# Editing a nanobody against DndE

Target, the DNA sulfur modification protein DndE: MKLQRLRVCEEVDLRLRTLKARTGLTPNLLCRLGFCLSLNDPTPPDPDQYPEDSQREINRYTLTGPWDSLFVALLKERCYQDGFGEDELDSHFRAHVNRGVLILYKQVRELEDLARLV

Starting nanobody, numbered sequentially along its chain: EVQLVESGGGLVQPGGSLRLSCAASGFSIAIGSFIGWVRRAPGKGEELVAYLLLSSGRTDYADSVKGRFTISADISKNTAYLQMNSLRVEDTAVYYCAKGEGILSLFKFHWGQGTLVTVSS

The predicted pose of the binder on its target:
Amino acid sequence: MKLQRLRVCEEVDLRLRTLKARTGLTPNLLCRLGFCLSLNDPTPPDPDQYPEDSQREINRYTLTGPWDSLFVALLKERCYQDGFGEDELDSHFRAHVNRGVLILYKQVRELEDLARLV
Amino acid sequence: EVQLVESGGGLVQPGGSLRLSCAASGFSIAIGSFIGWVRRAPGKGEELVAYLLLSSGRTDYADSVKGRFTISADISKNTAYLQMNSLRVEDTAVYYCAKGEGILSLFKFHWGQGTLVTVSS
């Protein structure tokens, strides 16, 4: 995977601001949680739904923190299961981050709701 | 109740070996996305030391331990292991087992008591 940074789509940027207000968590941690939720969703995300049209840039290594190698490995396994090749990893990383934030937004109204996430 | 219990830590001299165990109860170690070992050393944050992906059987290691540490699992005993060879002073840390039903368990699974490994002459 060659991606080192990504811009989220405009809707996801808005939802990250709302989630920060609800939870006090940073956008990087919210993206990390969202990425995990998206990997658990049985439906593959569509990268074309998430253009890089906001001003919010997320650094991959800040998002993944000490877990980067695991996150990349889990993404590779998910893409393999979904029928996508390694040349599509970067676009699917972005897609899972964006879709994951939208999933998180629908499930979390306050910090305590994180205890109920699967 | 879902539990992970780490054991096998102790005091060992540089160049020595230890084998850590992670006994699981209340669930099968074979189900989920991964098994991993994380350590927390004084003055450092969390470090993912090793992981085993359950779907593929693939393993990988932090560069700091590659070639010295080996992760494995024994499904019949519902236990994961970390074999630590050629130990160094910088390997001194509390070691925690991590088990993912999905990646979210990195934020929700307890780190337990951990098992202390001290490498000192």

All structures and outcomes here came from computational prediction, not from laboratory measurement.

## Trial 1: Ser56→Lys

Lysine replaced Ser56 in the binder's CDR2 loop. The starting design, which served as the first reference, could not be placed reliably on the target, so the serine's contacts were unknown. The edit was predicted to diminish binding and was dropped. The variant's placement was also uncertain, leaving the loss unexplained.

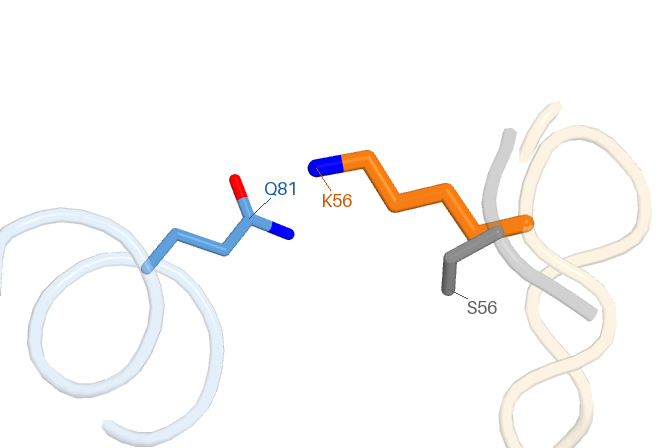
Ser56→Lys overlaid near target Gln81, with the old side chain gray, the new one orange and the target blue. The close-ups each come from a single predicted structure, whose polar contacts are dashed; the text goes by what most predictions agree on, which may be fewer bonds.

## Trial 2: Ala30→Gly/Leu54→Pro

Binder Ala30 in CDR1 became glycine and Leu54 in CDR2 became proline; neither had known contacts. The pair was computed to be unfavorable and was discarded. Both edits alter backbone flexibility, but no dependable structure showed whether that mattered.

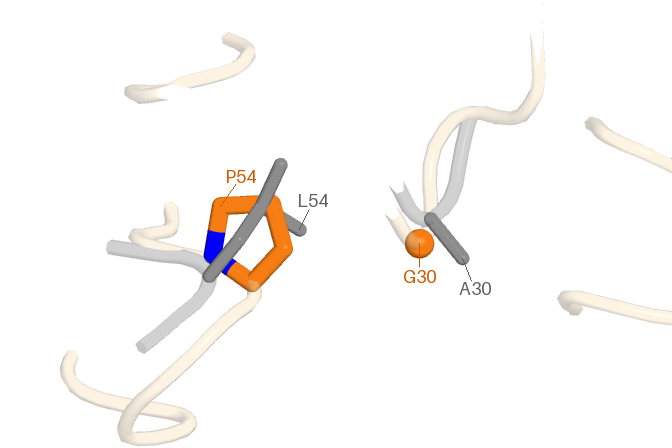
Ala30→Gly/Leu54→Pro overlaid, with no target residue near enough to draw.

## Trial 3: Ile103→Tyr

In CDR3, tyrosine replaced Ile103, whose partners were likewise unknown. The predicted effect was roughly neutral, and the reference stood. The binder's position remained unresolved.

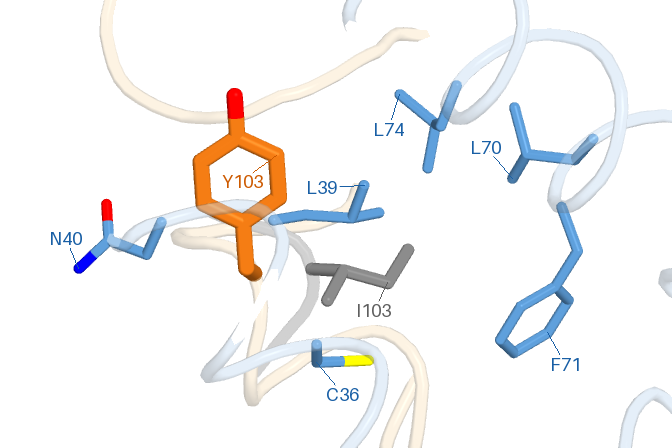
Ile103→Tyr near target Cys36, Asn40 and Leu74.

## Trial 4: Tyr51→Phe

This edit removed the hydroxyl from CDR2's Tyr51, another residue without assignable contacts. It was predicted to boost binding, and the variant became the reference. The binder now took a defined position, with Phe51 against target Ser69, Leu70 and Ala73. A less polar ring may have settled more easily on this helix, at least alongside the original CDR3.

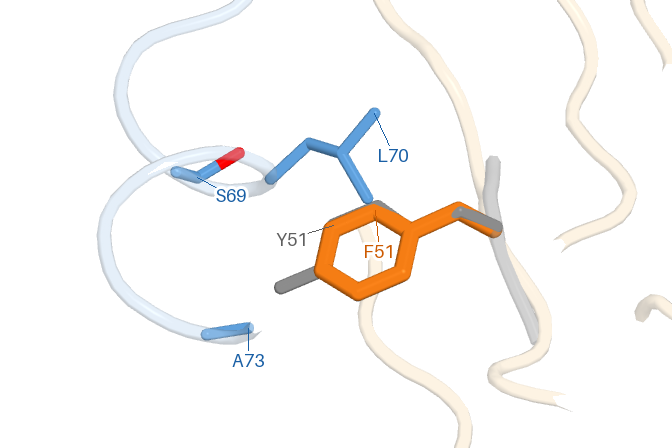
Tyr51→Phe beside target Ser69, Leu70 and Ala73.

## Trial 5: Ile31→Phe/Phe51→Tyr

Binder Ile31, with no consistent target contact, became phenylalanine, while Phe51, lying on target Ser69, Leu70 and Ala73, reverted to tyrosine. The predicted effect was strongly negative, and neither edit was kept. The binder lost its defined position, plausibly through the reversion, although Phe31 could have contributed.

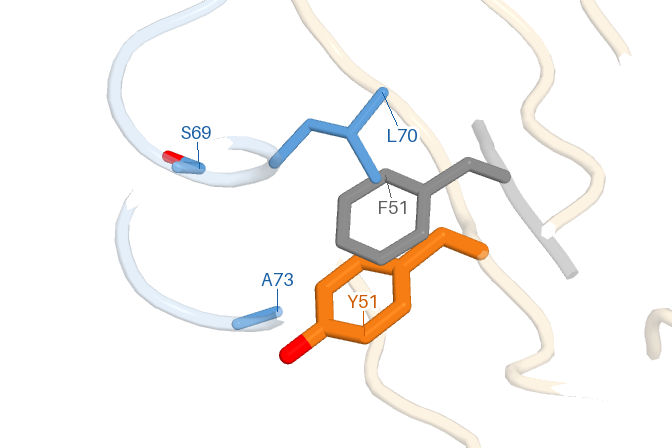
Phe51→Tyr beside target Ser69, Leu70 and Ala73.

## Trial 6: Ile31→Phe/Phe51→Tyr/Arg58→Phe

The same two edits were joined by phenylalanine at CDR2's Arg58, which had grazed target Glu77. Computed to be highly unfavorable, the set was rejected. The added ring did not restore a reliable placement.

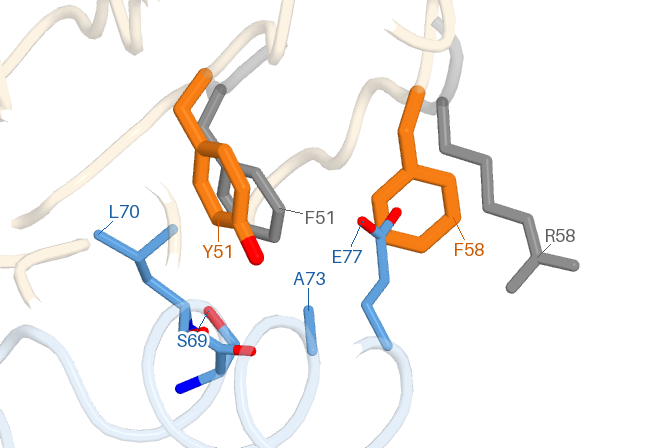
Phe51→Tyr/Arg58→Phe overlaid on the reference near target Ser69, Leu70, Ala73 and Glu77.

## Trial 7: Phe51→Tyr/Ile103→Pro/Leu104→Met/Leu106→Pro

The reversion at binder position 51 now accompanied three CDR3 edits. Ile103 had touched target Cys36 and Leu74; Leu104, target Cys36, Leu37, Leu117 and Val118; and Leu106, target Trp67 and Phe71. The combination was predicted to be helpful and became the reference.

Tyr51 kept the ring's contacts and hydrogen-bonded to the backbone of target Ser69. CDR3 changed partners: Pro103 met target Asn40, Met104 reached target Leu39, Glu77, Arg78 and Gln81, and Pro106 covered target Cys36, Phe71 and Leu74. The backbones of binder Met104 and Ser105 hydrogen-bonded to target Asn40. The prolines may have stiffened a better-fitting loop, though no edit could be credited alone.

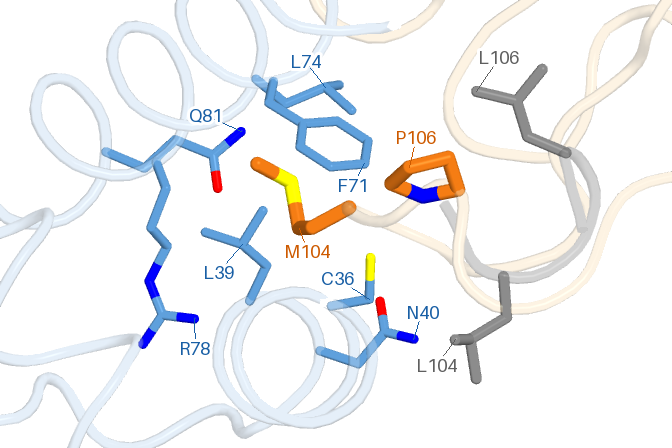
Leu104→Met/Leu106→Pro overlaid among target Cys36, Leu39, Asn40, Phe71 and Leu74.

## Trial 8: Arg58→Phe

Binder Arg58, still just brushing target Glu77, alone became phenylalanine. This was predicted to diminish binding sharply, so arginine stayed. The variant had no trustworthy placement, a loss that so faint a contact did not explain.

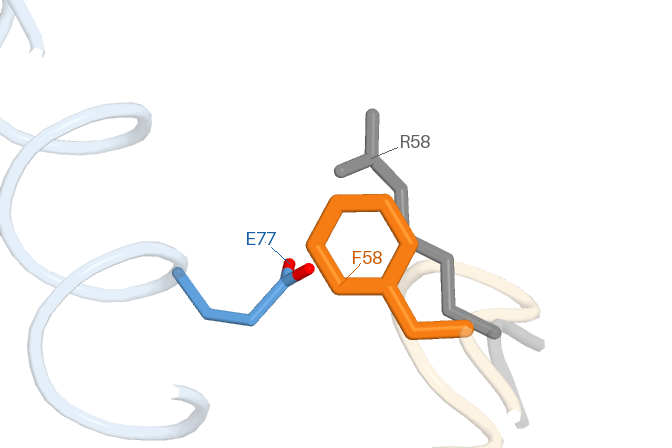
Arg58→Phe overlaid on the reference near target Glu77.

## Trial 9: Ser55→His/Phe109→Val

Histidine replaced CDR2's Ser55, which had hydrogen-bonded to target Glu77, and valine replaced CDR3's Phe109, which had rested on target Trp67. The pair was computed to be favorable and was carried forward. His55 only skimmed target Glu77 and Gln81. Val109 still met target Trp67, which gained packing from binder Phe34 and a hydrogen bond from binder Glu46. The smaller valine perhaps let these neighbors approach.

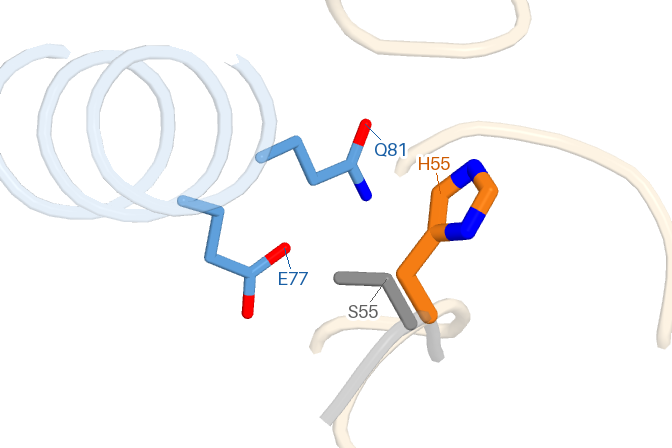
Ser55→His beside target Glu77 and Gln81.

## Trial 10: Pro106→Leu/Phe107→Trp

Two CDR3 residues grew: Pro106, on target Cys36, Phe71 and Leu74, and Phe107, on target Leu33, Cys36, Leu37 and Leu117. The predicted effect was negative, and the reference stood. Leu106 left target Cys36 and gained Trp67 and Leu70, while binder Trp107 added target Val118 and a hydrogen bond to the Leu117 backbone. Extra bulk or lost rigidity may have outweighed the new contacts.

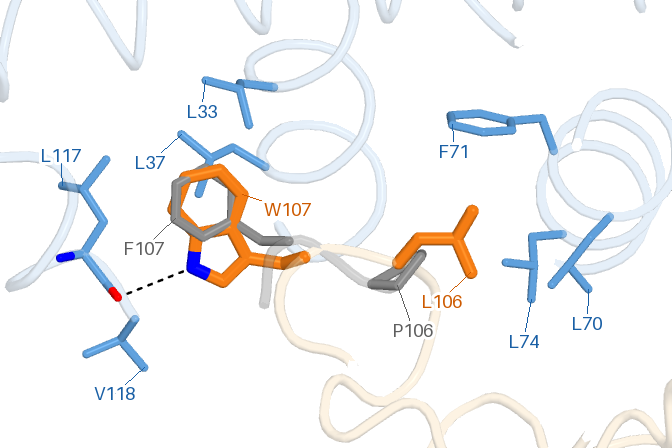
Pro106→Leu/Phe107→Trp among target Leu33, Leu37, Phe71, Leu74 and Leu117.

## Trial 11: Ile31→Phe/Arg58→Phe/Phe107→Leu

Binder Ile31 and Arg58, neither in steady contact, became phenylalanines, and leucine replaced Phe107 against target Leu33, Cys36, Leu37 and Leu117. Together they were predicted to boost binding, and all were kept.

Leu107 held those contacts except target Leu33, Phe58 grazed target Ala73, and Phe31 found no lasting partner. Binder Leu53 gained target Leu74, and the Ser56 backbone hydrogen-bonded to target Glu77. A smaller residue at 107 may have let CDR2 settle closer, but the edits were not separated. Phe58, costly in trial 8, apparently depended on its surroundings.

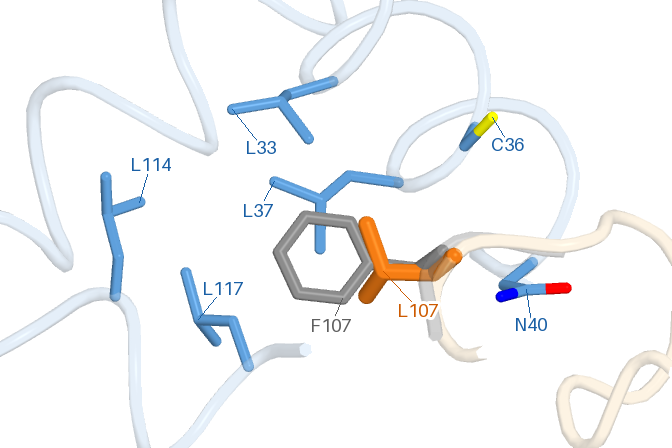
Phe107→Leu among target Leu33, Cys36, Leu37 and Leu117.

## Trial 12: Ser33→Asn/Ser56→Asp/Gly102→Asp/Leu107→Tyr

These edits spanned all three binder loops. Ser33 and Gly102 had lightly touched target Leu74 and Asn40, respectively, Ser56 had hydrogen-bonded to target Glu77, and Leu107 had sat on target Cys36, Leu37 and Leu117. The set was predicted to be very harmful and was dropped. No credible placement remained; repulsion between Asp56 and target Glu77 was one possible cause.

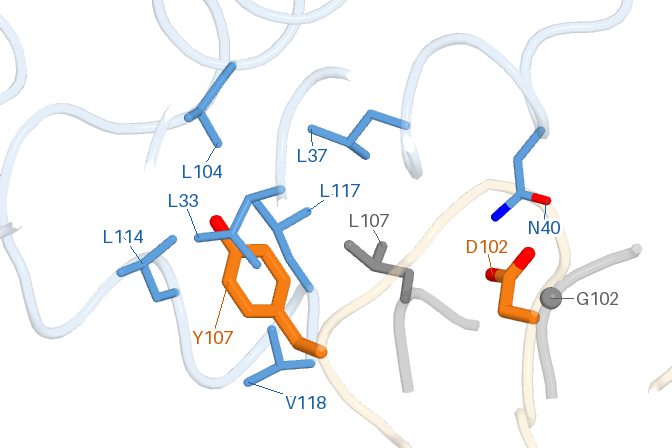
Gly102→Asp/Leu107→Tyr overlaid on the reference near target Leu33, Leu37, Asn40 and Leu117.

## Trial 13: Pro103→Gln/Leu107→Gln

Glutamines replaced binder Pro103, against target Asn40, and binder Leu107, against target Cys36, Leu37 and Leu117. The predicted effect was strongly negative, and both were discarded. Gln103 scarcely reached target Asn40, while Gln107 met target Leu37 and Asn40 but lost Cys36 and Leu117. A polar amide probably suited this nonpolar patch poorly, and losing proline may have loosened the loop.

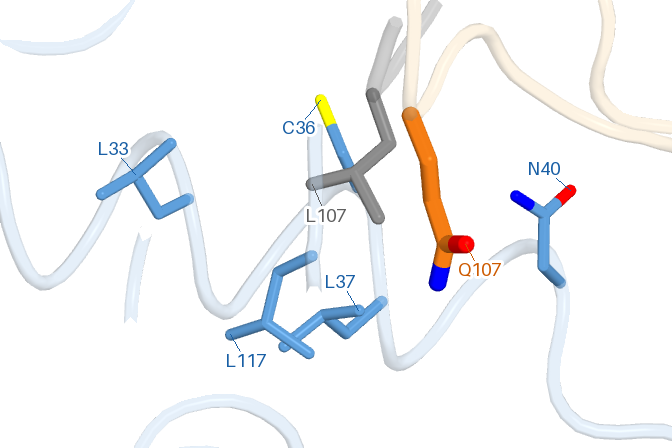
Leu107→Gln among target Cys36, Leu37, Asn40 and Leu117.

## Trial 14: Gly102→Glu/Ser105→Gly

In CDR3, glutamate replaced Gly102, which had grazed target Asn40. Glycine replaced Ser105, which had hydrogen-bonded to target Cys36 and Asn40 and touched Leu39. The pair was computed to be favorable and entered the reference. Glu102 lay against target Asn40, Gly105 kept the backbone hydrogen bond to it, and binder Leu107 traded target Leu117 for Leu33. Glycine may have relaxed the turn, but with several contacts lost, the gain had no clear explanation.

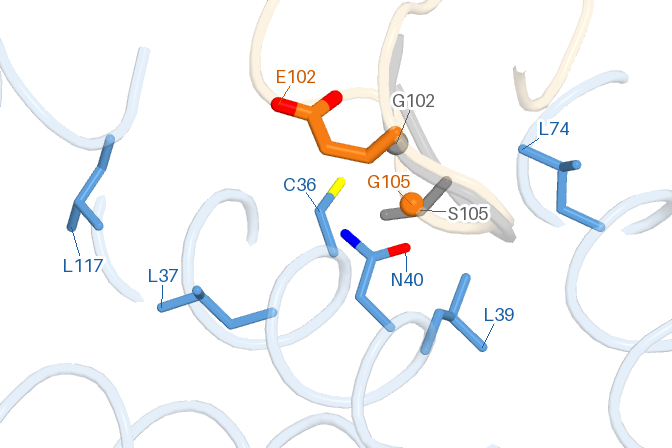
Gly102→Glu/Ser105→Gly near target Cys36, Leu39 and Asn40.

## Trial 15: Ser33→Tyr

CDR1's Ser33, in marginal contact with target Leu74, became tyrosine. The edit was predicted to diminish binding greatly and was rejected. Tyr33 pressed against target Leu74, but binder Glu46, Glu102 and Met104 lost target Pro66, Asn40 and Leu39, respectively. Although other contacts formed, the large ring seemed to displace CDR3.

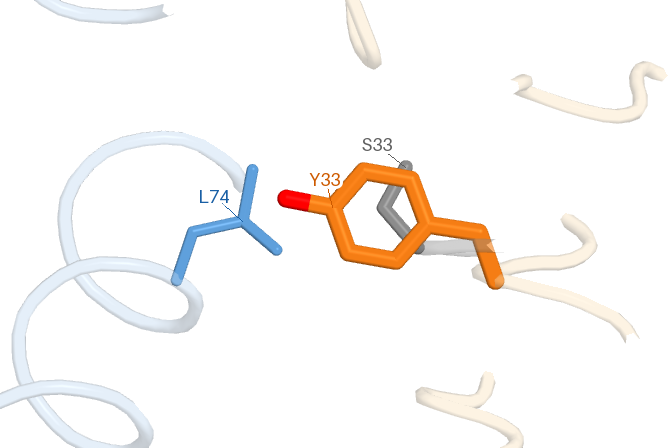
Ser33→Tyr beside target Leu74.

## Trial 16: Glu102→Met

Methionine replaced binder Glu102, which had leaned on target Asn40. This was computed to be highly unfavorable, so glutamate stayed. Met102 hardly reached that asparagine, and binder Gly105 lost its hydrogen bond to it. Glutamate's polar end probably matched the amide better and helped position the loop.

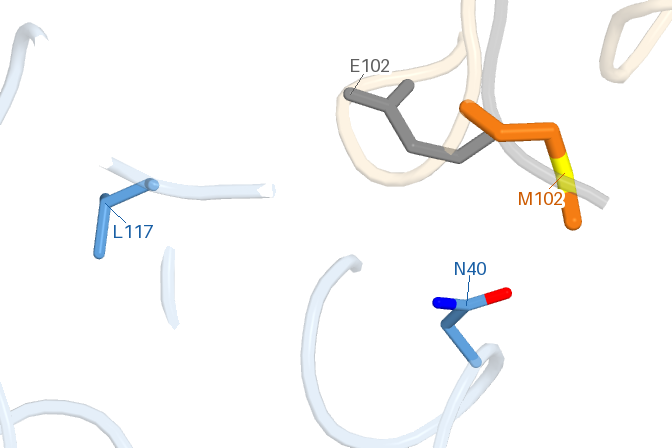
Glu102→Met near target Asn40 and Leu117.

## Trial 17: Ser56→Lys

Lysine again replaced binder Ser56, which now hydrogen-bonded to target Glu77 through both backbone and side chain. Predicted to be very harmful, the edit was dropped. Lys56 touched the glutamate but made neither bond, suggesting that serine's short-range geometry mattered more than an opposite charge.

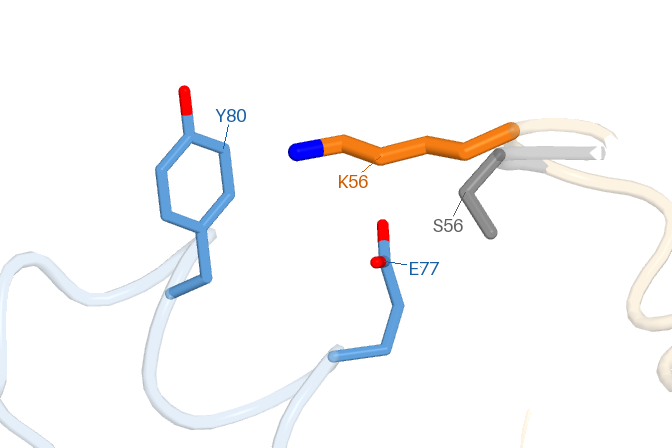
Ser56→Lys near target Glu77 and Tyr80.

## Trial 18: Leu53→Tyr

CDR2's Leu53, nestled against target Ala73, Leu74 and Glu77, became tyrosine. The predicted effect was severely negative, and leucine was retained. The binder could no longer be placed reliably, perhaps because the ring was too large for this spot.

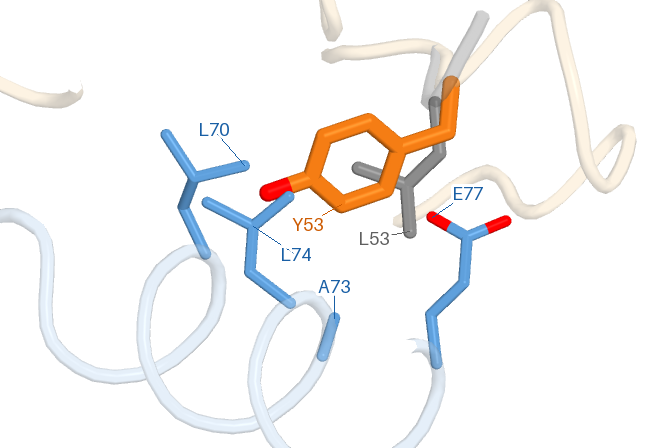
Leu53→Tyr overlaid on the reference near target Leu70, Ala73, Leu74 and Glu77.

## Trial 19: Tyr51→Arg/Pro106→Glu

Charged residues replaced binder Tyr51, on target Ser69, Leu70 and Ala73, and binder Pro106, on target Cys36, Phe71 and Leu74. The pair was predicted to diminish binding greatly and was rejected. No convincing complex emerged. Burying charge on these largely nonpolar surfaces was probably costly, though either edit could have been responsible.

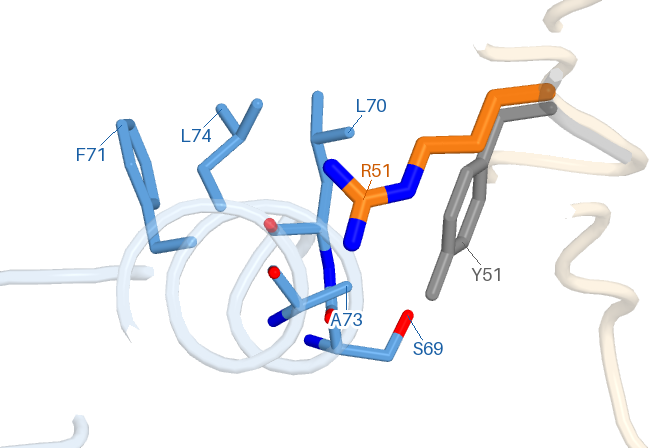
Tyr51→Arg overlaid on the reference near target Ser69, Leu70 and Ala73.

## What the predictions favored

The best design came from trial 14 and was predicted to bind far better than the start: EVQLVESGGGLVQPGGSLRLSCAASGFSIAFGSFIGWVRRAPGKGEELVAYLLLHSGFTDYADSVKGRFTISADISKNTAYLQMNSLRVEDTAVYYCAKGEEPMGPLKVHWGQGTLVTVSS

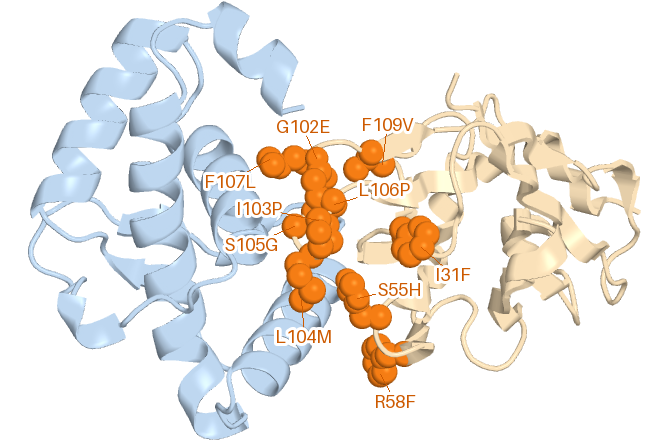
The final complex, with the target pale blue, the binder pale orange and side chains differing from the start as orange spheres.

It carried Ile31→Phe/Ser55→His/Arg58→Phe/Gly102→Glu/Ile103→Pro/Leu104→Met/Ser105→Gly/Leu106→Pro/Phe107→Leu/Phe109→Val. All arrived in groups, so their individual contributions remained uncertain.

Along the target helix from Ser69 to Glu77, the predictions favored an aromatic ring at binder position 51, leucine at 53 and a hydrogen-bonding serine at 56. In CDR3, they favored nonpolar Met104, Pro106 and Leu107 over the surface formed by target Leu33, Cys36, Leu37, Leu39, Phe71 and Leu74, with binder Glu102 and the loop's backbone engaging target Asn40. Binder Phe34 and framework residues Val38, Glu46, Leu48 and Trp111 surrounded target Trp67.

The predictions disfavored bulky tyrosine at binder positions 33 and 53, lysine at 56, methionine at 102, and combinations that put charged or strongly polar side chains at 51, 106 or 107.